Scientist: The target is glutathione peroxidase from Saprospiraceae, with this sequence: MIELVASIHNICIEGINGKELRLDQFRGKKLMIVNVASECDFTPQYELLEELYRHHKDSIAIIGCPCNDFGGQEPGQEEEILSFCQTMFQVTFPLSKKINIRSKPVHPLYQWLTDKALNEVTDSEVTWNFQKYAISPKGELEHVFSPETSPLDDQILRWIEST

The starting minibinder is: QIDFEALWNYFRREFREMQRALQRLRREVRDEEGREIIREAEKTFQKAWAEFFKAFKRLYKRER

Colleague: All structures and binding effects here are computational predictions, not experimental measurements.

Scientist: Binder R13, in helix 1, has no steady target contact. Tell me whether R13->K affects predicted binding.

Colleague: It doesn't appear to. Lysine makes no steady contact either, and the starting design remains the current lead.

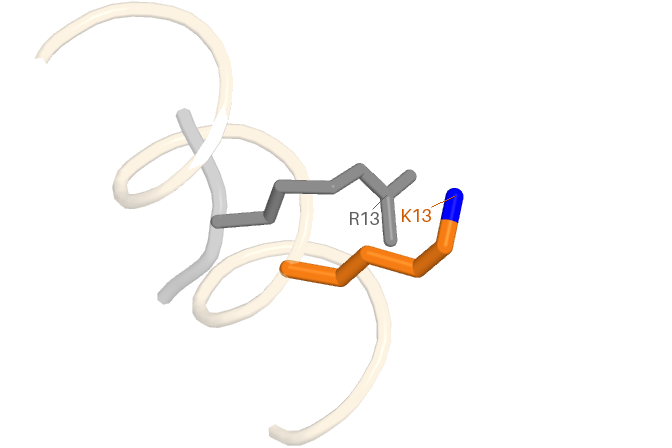
R13->K, with no target residue near enough to draw; close-ups show old side chains in gray, new ones in orange and target residues in blue. The close-ups each come from a single predicted structure, whose polar contacts are dashed; the text goes by what most predictions agree on, which may be fewer bonds.

Scientist: Binder K47, in helix 2, only grazes target D41. What would you expect from K47->N?

Colleague: Expect weaker binding, likely. The binder no longer has a reliable placement. So faint a contact hardly explains that, though asparagine's poor fit to helices may contribute.

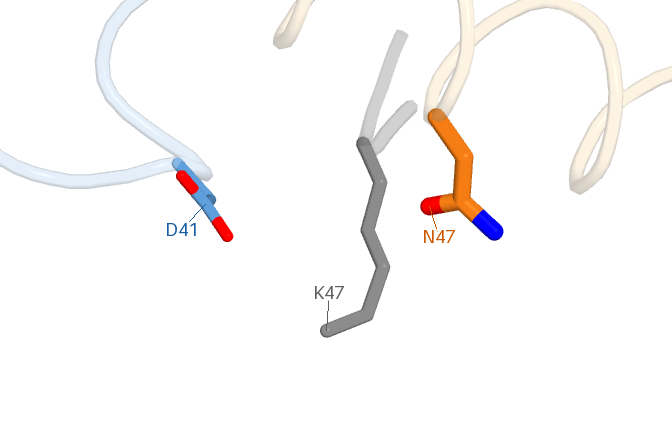
K47->N beside target D41.

Scientist: Binder R12 lies against target E47 and F89, salt-bridging E47 and hydrogen-bonding to Q90. Is the R12->F variant predicted to bind worse than the current lead?

Colleague: Yes, far worse, with no dependable docking. Phenylalanine can supply neither the charge nor the hydrogen bonds, which probably anchor this part of helix 1.

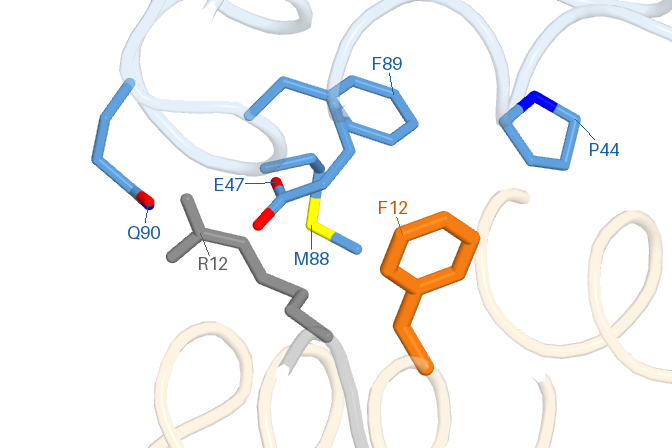
R12->F near target E47, F89 and Q90.

Scientist: Binder R27 packs and pairs with target D154, and binder F53 rests on target P44. R27->H/F53->L: keep or toss?

Colleague: Toss; predicted binding worsens, and the pose becomes uncertain. Histidine is shorter than arginine and mostly neutral, while leucine offers less surface than phenylalanine. Either could be responsible.

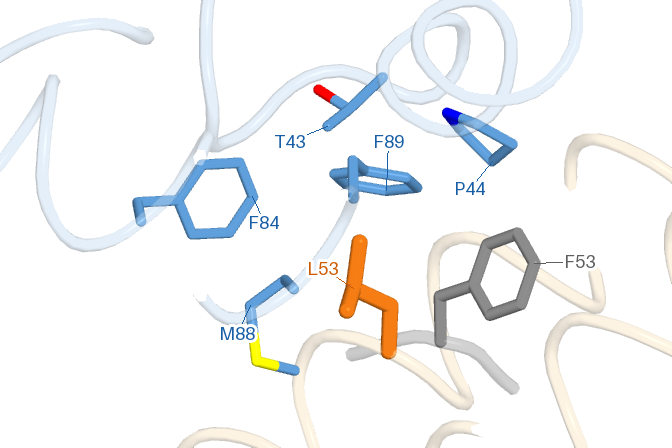
F53->L near target P44, F84, M88 and F89.

Scientist: Binder R16 packs against target E47 and E51, with salt bridges to both. Relative to the current lead, is R16->Y a tighter or looser binder?

Colleague: Looser, by prediction, and no clear pose emerges. Two neighboring glutamates presumably want a positive partner, which tyrosine is not.

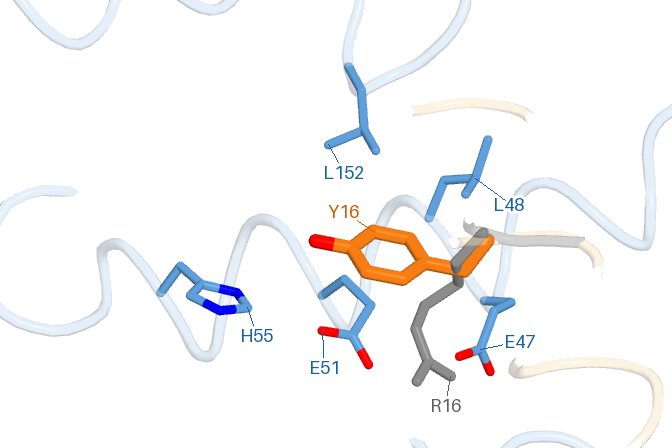
R16->Y near target E47 and E51.

Scientist: Binder Q23, in helix 1, hydrogen-bonds to target D154. Tell me whether Q23->V affects binding.

Colleague: It seems to: predicted binding improves, making this the current lead. Valine sits against target L152, a nonpolar match that may explain the gain. The neighbors rearrange too. Binder R26 trades its salt bridge with target D153 for one with D154 and hydrogen-bonds to the L152 backbone. Binder R27 loses its bridge to D154, and binder F15 leaves target P44.

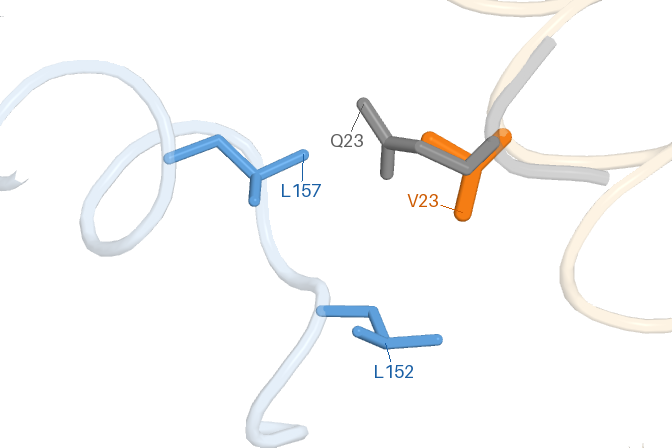
Q23->V near target L152 and L157, with the old binder laid onto the new pose.

Scientist: Binder R16 still bridges target E47 and E51, close to the like-charged target R54. Binder F53 now nestles among target T43, P44, F84, M88 and F89. What would you expect from R16->K/F53->I?

Colleague: Expect much weaker binding, with no trustworthy pose. Lysine keeps the charge but lacks arginine's broad hydrogen-bonding head, and isoleucine may underfill the hydrophobic patch. Their effects can't be separated here.

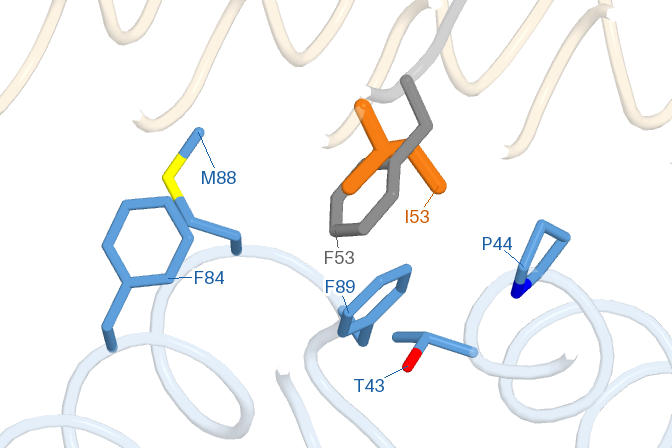
F53->I near target T43, P44, F84, M88 and F89.

Scientist: Binder R26 packs and pairs with target D154 and hydrogen-bonds to the L152 backbone. Is R26->K predicted to be worse?

Colleague: No, they're comparable, so the current lead stays. Lysine keeps both interactions with D154 but loses the backbone bond, suggesting that bond is dispensable.

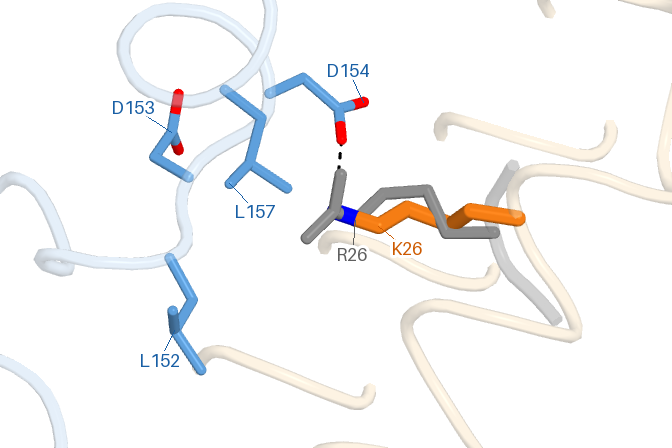
R26->K near target L152 and D154.

Scientist: Back to binder R16, which pairs with target E47 and E51. R16->Y, now alongside V23: keep or toss?

Colleague: Toss; predicted binding worsens sharply, and the placement is again unreliable. Removing the positive charge near target R54 apparently cannot compensate for losing the salt bridges.

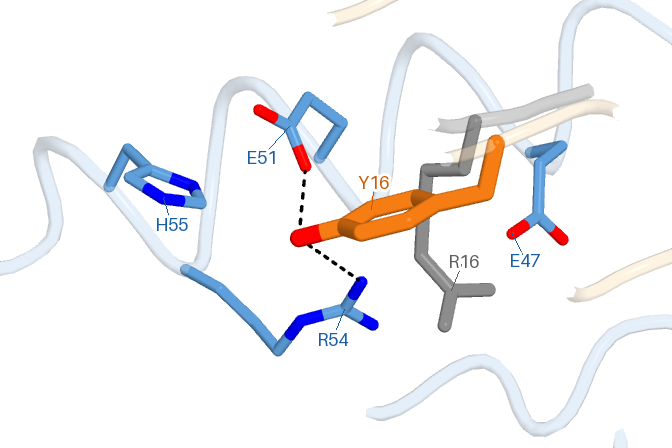
R16->Y near target E47, E51 and R54.

Scientist: Binder W49, in helix 2, leans on target P44. Is W49->F tighter or looser?

Colleague: Tighter, as modelled, and it becomes the current lead. Phenylalanine also leans on P44, so the contacts don't explain the gain. The smaller ring may simply fit more comfortably.

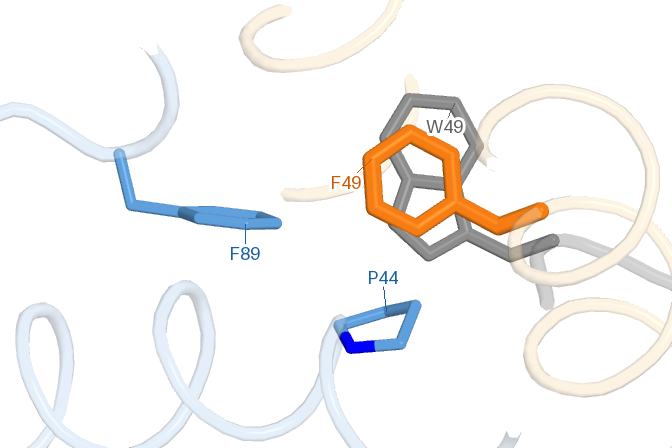
W49->F near target P44 and F89.

Scientist: Binder E5 brushes target T87, and binder R20 salt-bridges target E51. Tell me whether E5->S/R20->F affects predicted binding.

Colleague: It doesn't appear to, and neither is carried forward. Serine has no steady contact, while phenylalanine lies against target E51 and L152. That packing may offset the lost salt bridge, though nearby contacts shift as well.

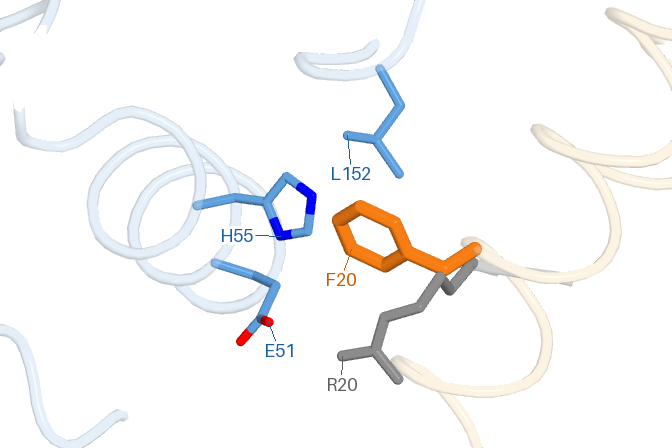
R20->F near target E51, H55 and L152.

Scientist: Binder R27 now rests on target L157 and pairs with E161, while binder R39 pairs with target D154. What would you expect from R27->Y/R39->Y?

Colleague: Expect weaker binding, likely. Binder Y27 keeps the L157 contact and hydrogen-bonds to E161. Binder Y39 packs against target D153 and D154, hydrogen-bonding to the latter. Yet two salt bridges are gone, as is binder R12's bond to the target F89 backbone. This acidic patch probably prefers positive charge, though neither substitution is isolated.

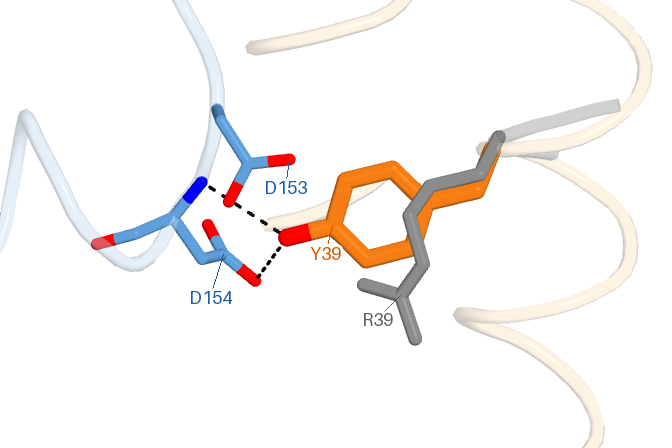
R39->Y near target D153 and D154.

Scientist: Binder K54 forms a salt bridge with target D41. Is K54->Q computed to bind worse?

Colleague: No, they're comparable, and K54 stays. Glutamine only skims target C40 and D41, so that bridge seems to add little.

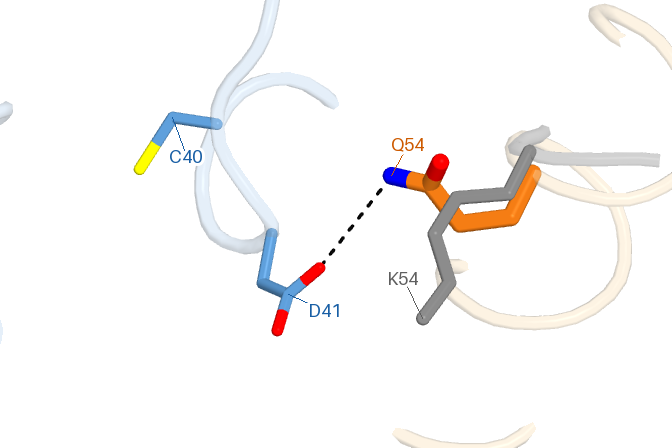
K54->Q near target C40 and D41.

Scientist: Binder F15 lies against target E47 and L48, while binder Y60 currently has no steady contact. F15->Y/Y60->W: keep or toss?

Colleague: Keep; predicted binding improves, and both enter the current lead. Binder Y15 retains L48 but lets go of E47, and binder W60 reaches target M88. A larger ring against methionine is a plausible gain, but the credit belongs to the pair.

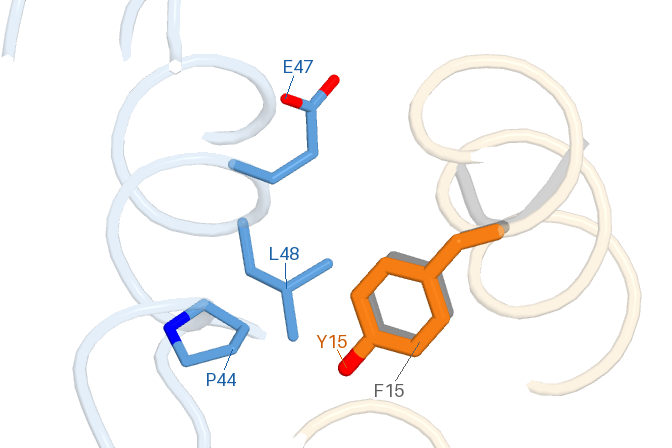
F15->Y near target P44, E47 and L48.

Scientist: Binder Q19 touches target L48, and binder A50 touches target D41. Is Q19->M/A50->L tighter or looser?

Colleague: Tighter in the prediction, so this is now the current lead. Methionine gives L48 a nonpolar partner, and leucine extends from D41 to target P44. Binder Y15 regains target E47 and binder R12 hydrogen-bonds to target Q90, though binder Q46 loses its bond to target S150. Better hydrophobic packing is the likely reason, from either substitution or both.

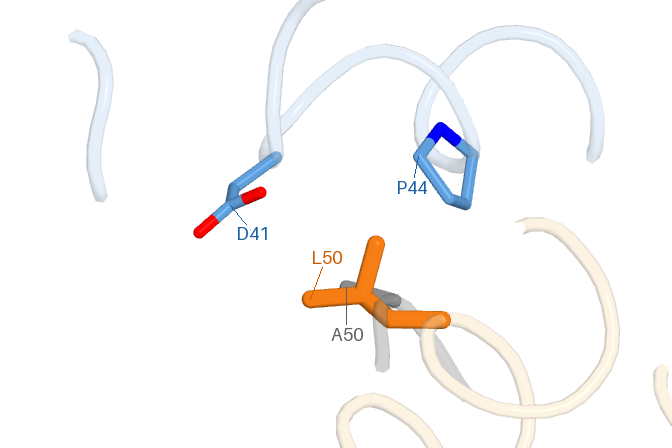
A50->L near target D41 and P44.

Scientist: Binder K57 makes only glancing contact with target S38, E39 and F84. Tell me whether K57->Y affects binding.

Colleague: It seems to: predicted binding weakens greatly. Tyrosine does settle against target F84 and M88, so the contacts don't account for the drop. Perhaps the ring crowds a patch already served by binder F53 and W60, or the charge near target E39 matters.

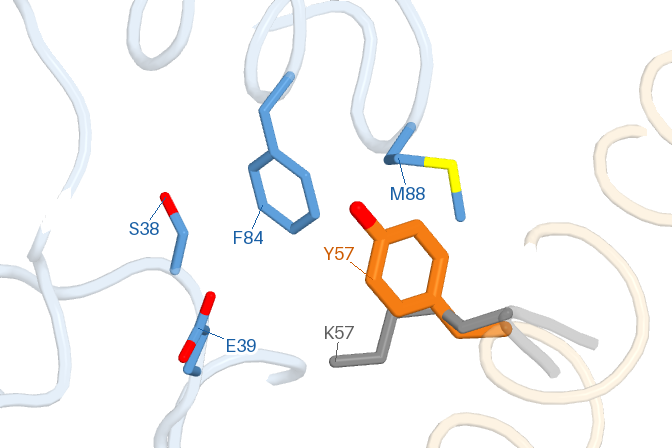
K57->Y near target S38, E39, F84 and M88.

Scientist: Binder R64, at the C-terminal tip, has no steady target contact. What would you expect from R64->Q?

Colleague: Expect roughly unchanged binding. Glutamine doesn't engage the target either, and the current lead stands.

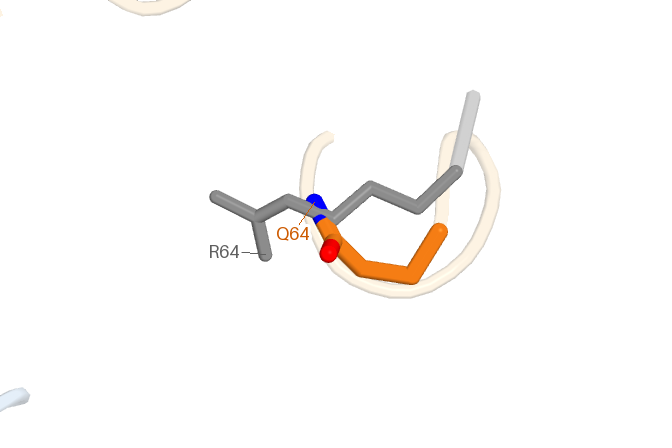
R64->Q, with no target residue near enough to draw.

Scientist: Binder F4 and E28, both in helix 1, lack steady target contacts. Is F4->V/E28->Y predicted to be worse?

Colleague: No, they're comparable, and neither is adopted. Both new residues stay off the interface. Binder R16 gains a salt bridge with target E51 and binder F49 touches target E47, without evident benefit.

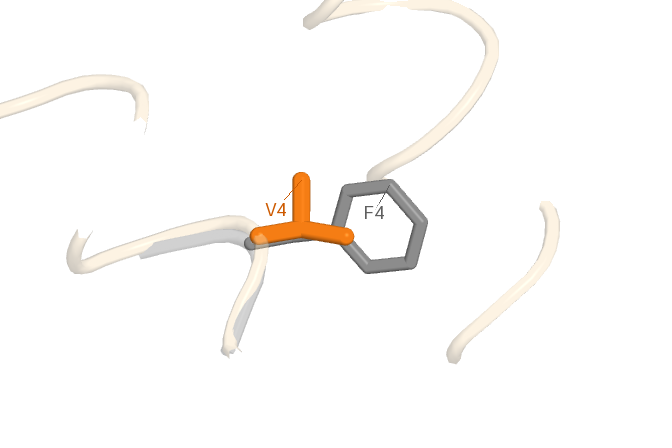
F4->V, with no target residue near enough to draw.

Scientist: Binder K47 now has no steady target contact. K47->A: keep or toss?

Colleague: Either; predicted binding is about the same, so K47 stays. Alanine makes no steady contact, though binder Q46 recovers its bond to target S150. Since alanine suits helices, the earlier setback may reflect asparagine itself rather than the loss of lysine, although the surrounding design has changed.

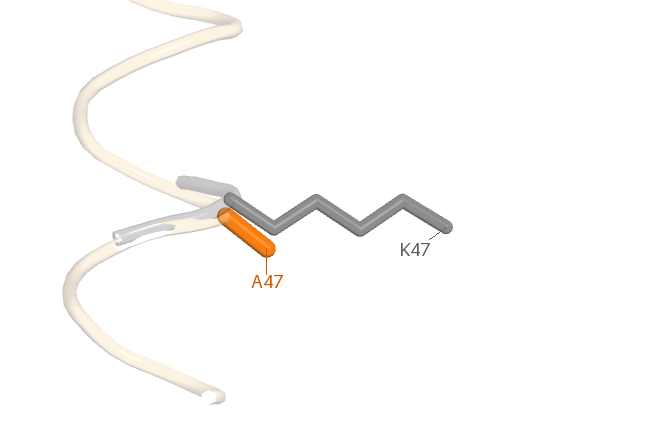
K47->A, with no target residue near enough to draw.

Scientist: Which design comes out best overall?

Colleague: The one carrying F15->Y/Q19->M/Q23->V/W49->F/A50->L/Y60->W. It is predicted to bind far better than the start, with a confidently modelled interface. Its sequence is: QIDFEALWNYFRREYREMMRALVRLRREVRDEEGREIIREAEKTFQKAFLEFFKAFKRLWKRER

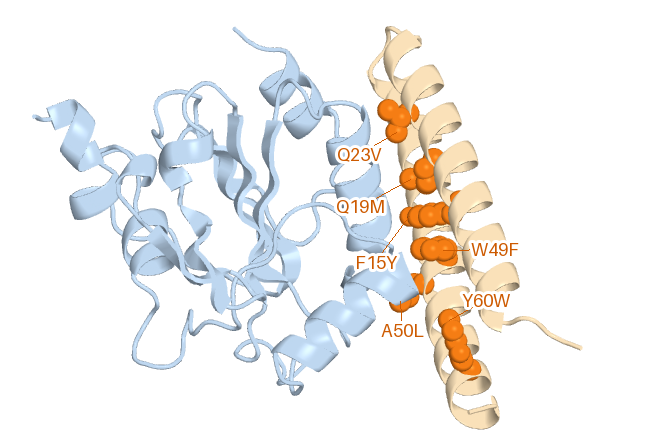
The final complex, with the target pale blue, the binder pale orange and side chains that differ from the start as orange spheres.

Scientist: What does this target want from a binder?

Colleague: The predictions favor hydrophobic packing flanked by positive charge. On binder helix 1, they favor arginine at 12 and 16 facing target E47, with R12 also bonding to Q90 and the M88 and F89 backbone. Binder Y15 and M19 cover target L48, and a small nonpolar residue at 23 meets target L152.

On helix 2, binder F49, L50 and F53 gather around target P44, with F53 extending to F84, M88 and F89. Binder W8 and W60 also cover M88. Target D154 and E161 are best met by positive side chains at binder 26, 27 and 39, and lysine suffices at 26.

The predictions disfavor aromatics at binder 12, 16 and 57, asparagine at 47, and tyrosines at 27 and 39 together. Both variants with a smaller residue at 53 fare worse, though each carries a second substitution. The salt bridges from binder 20 and 54 look negotiable, and extra contacts alone don't ensure better predicted binding.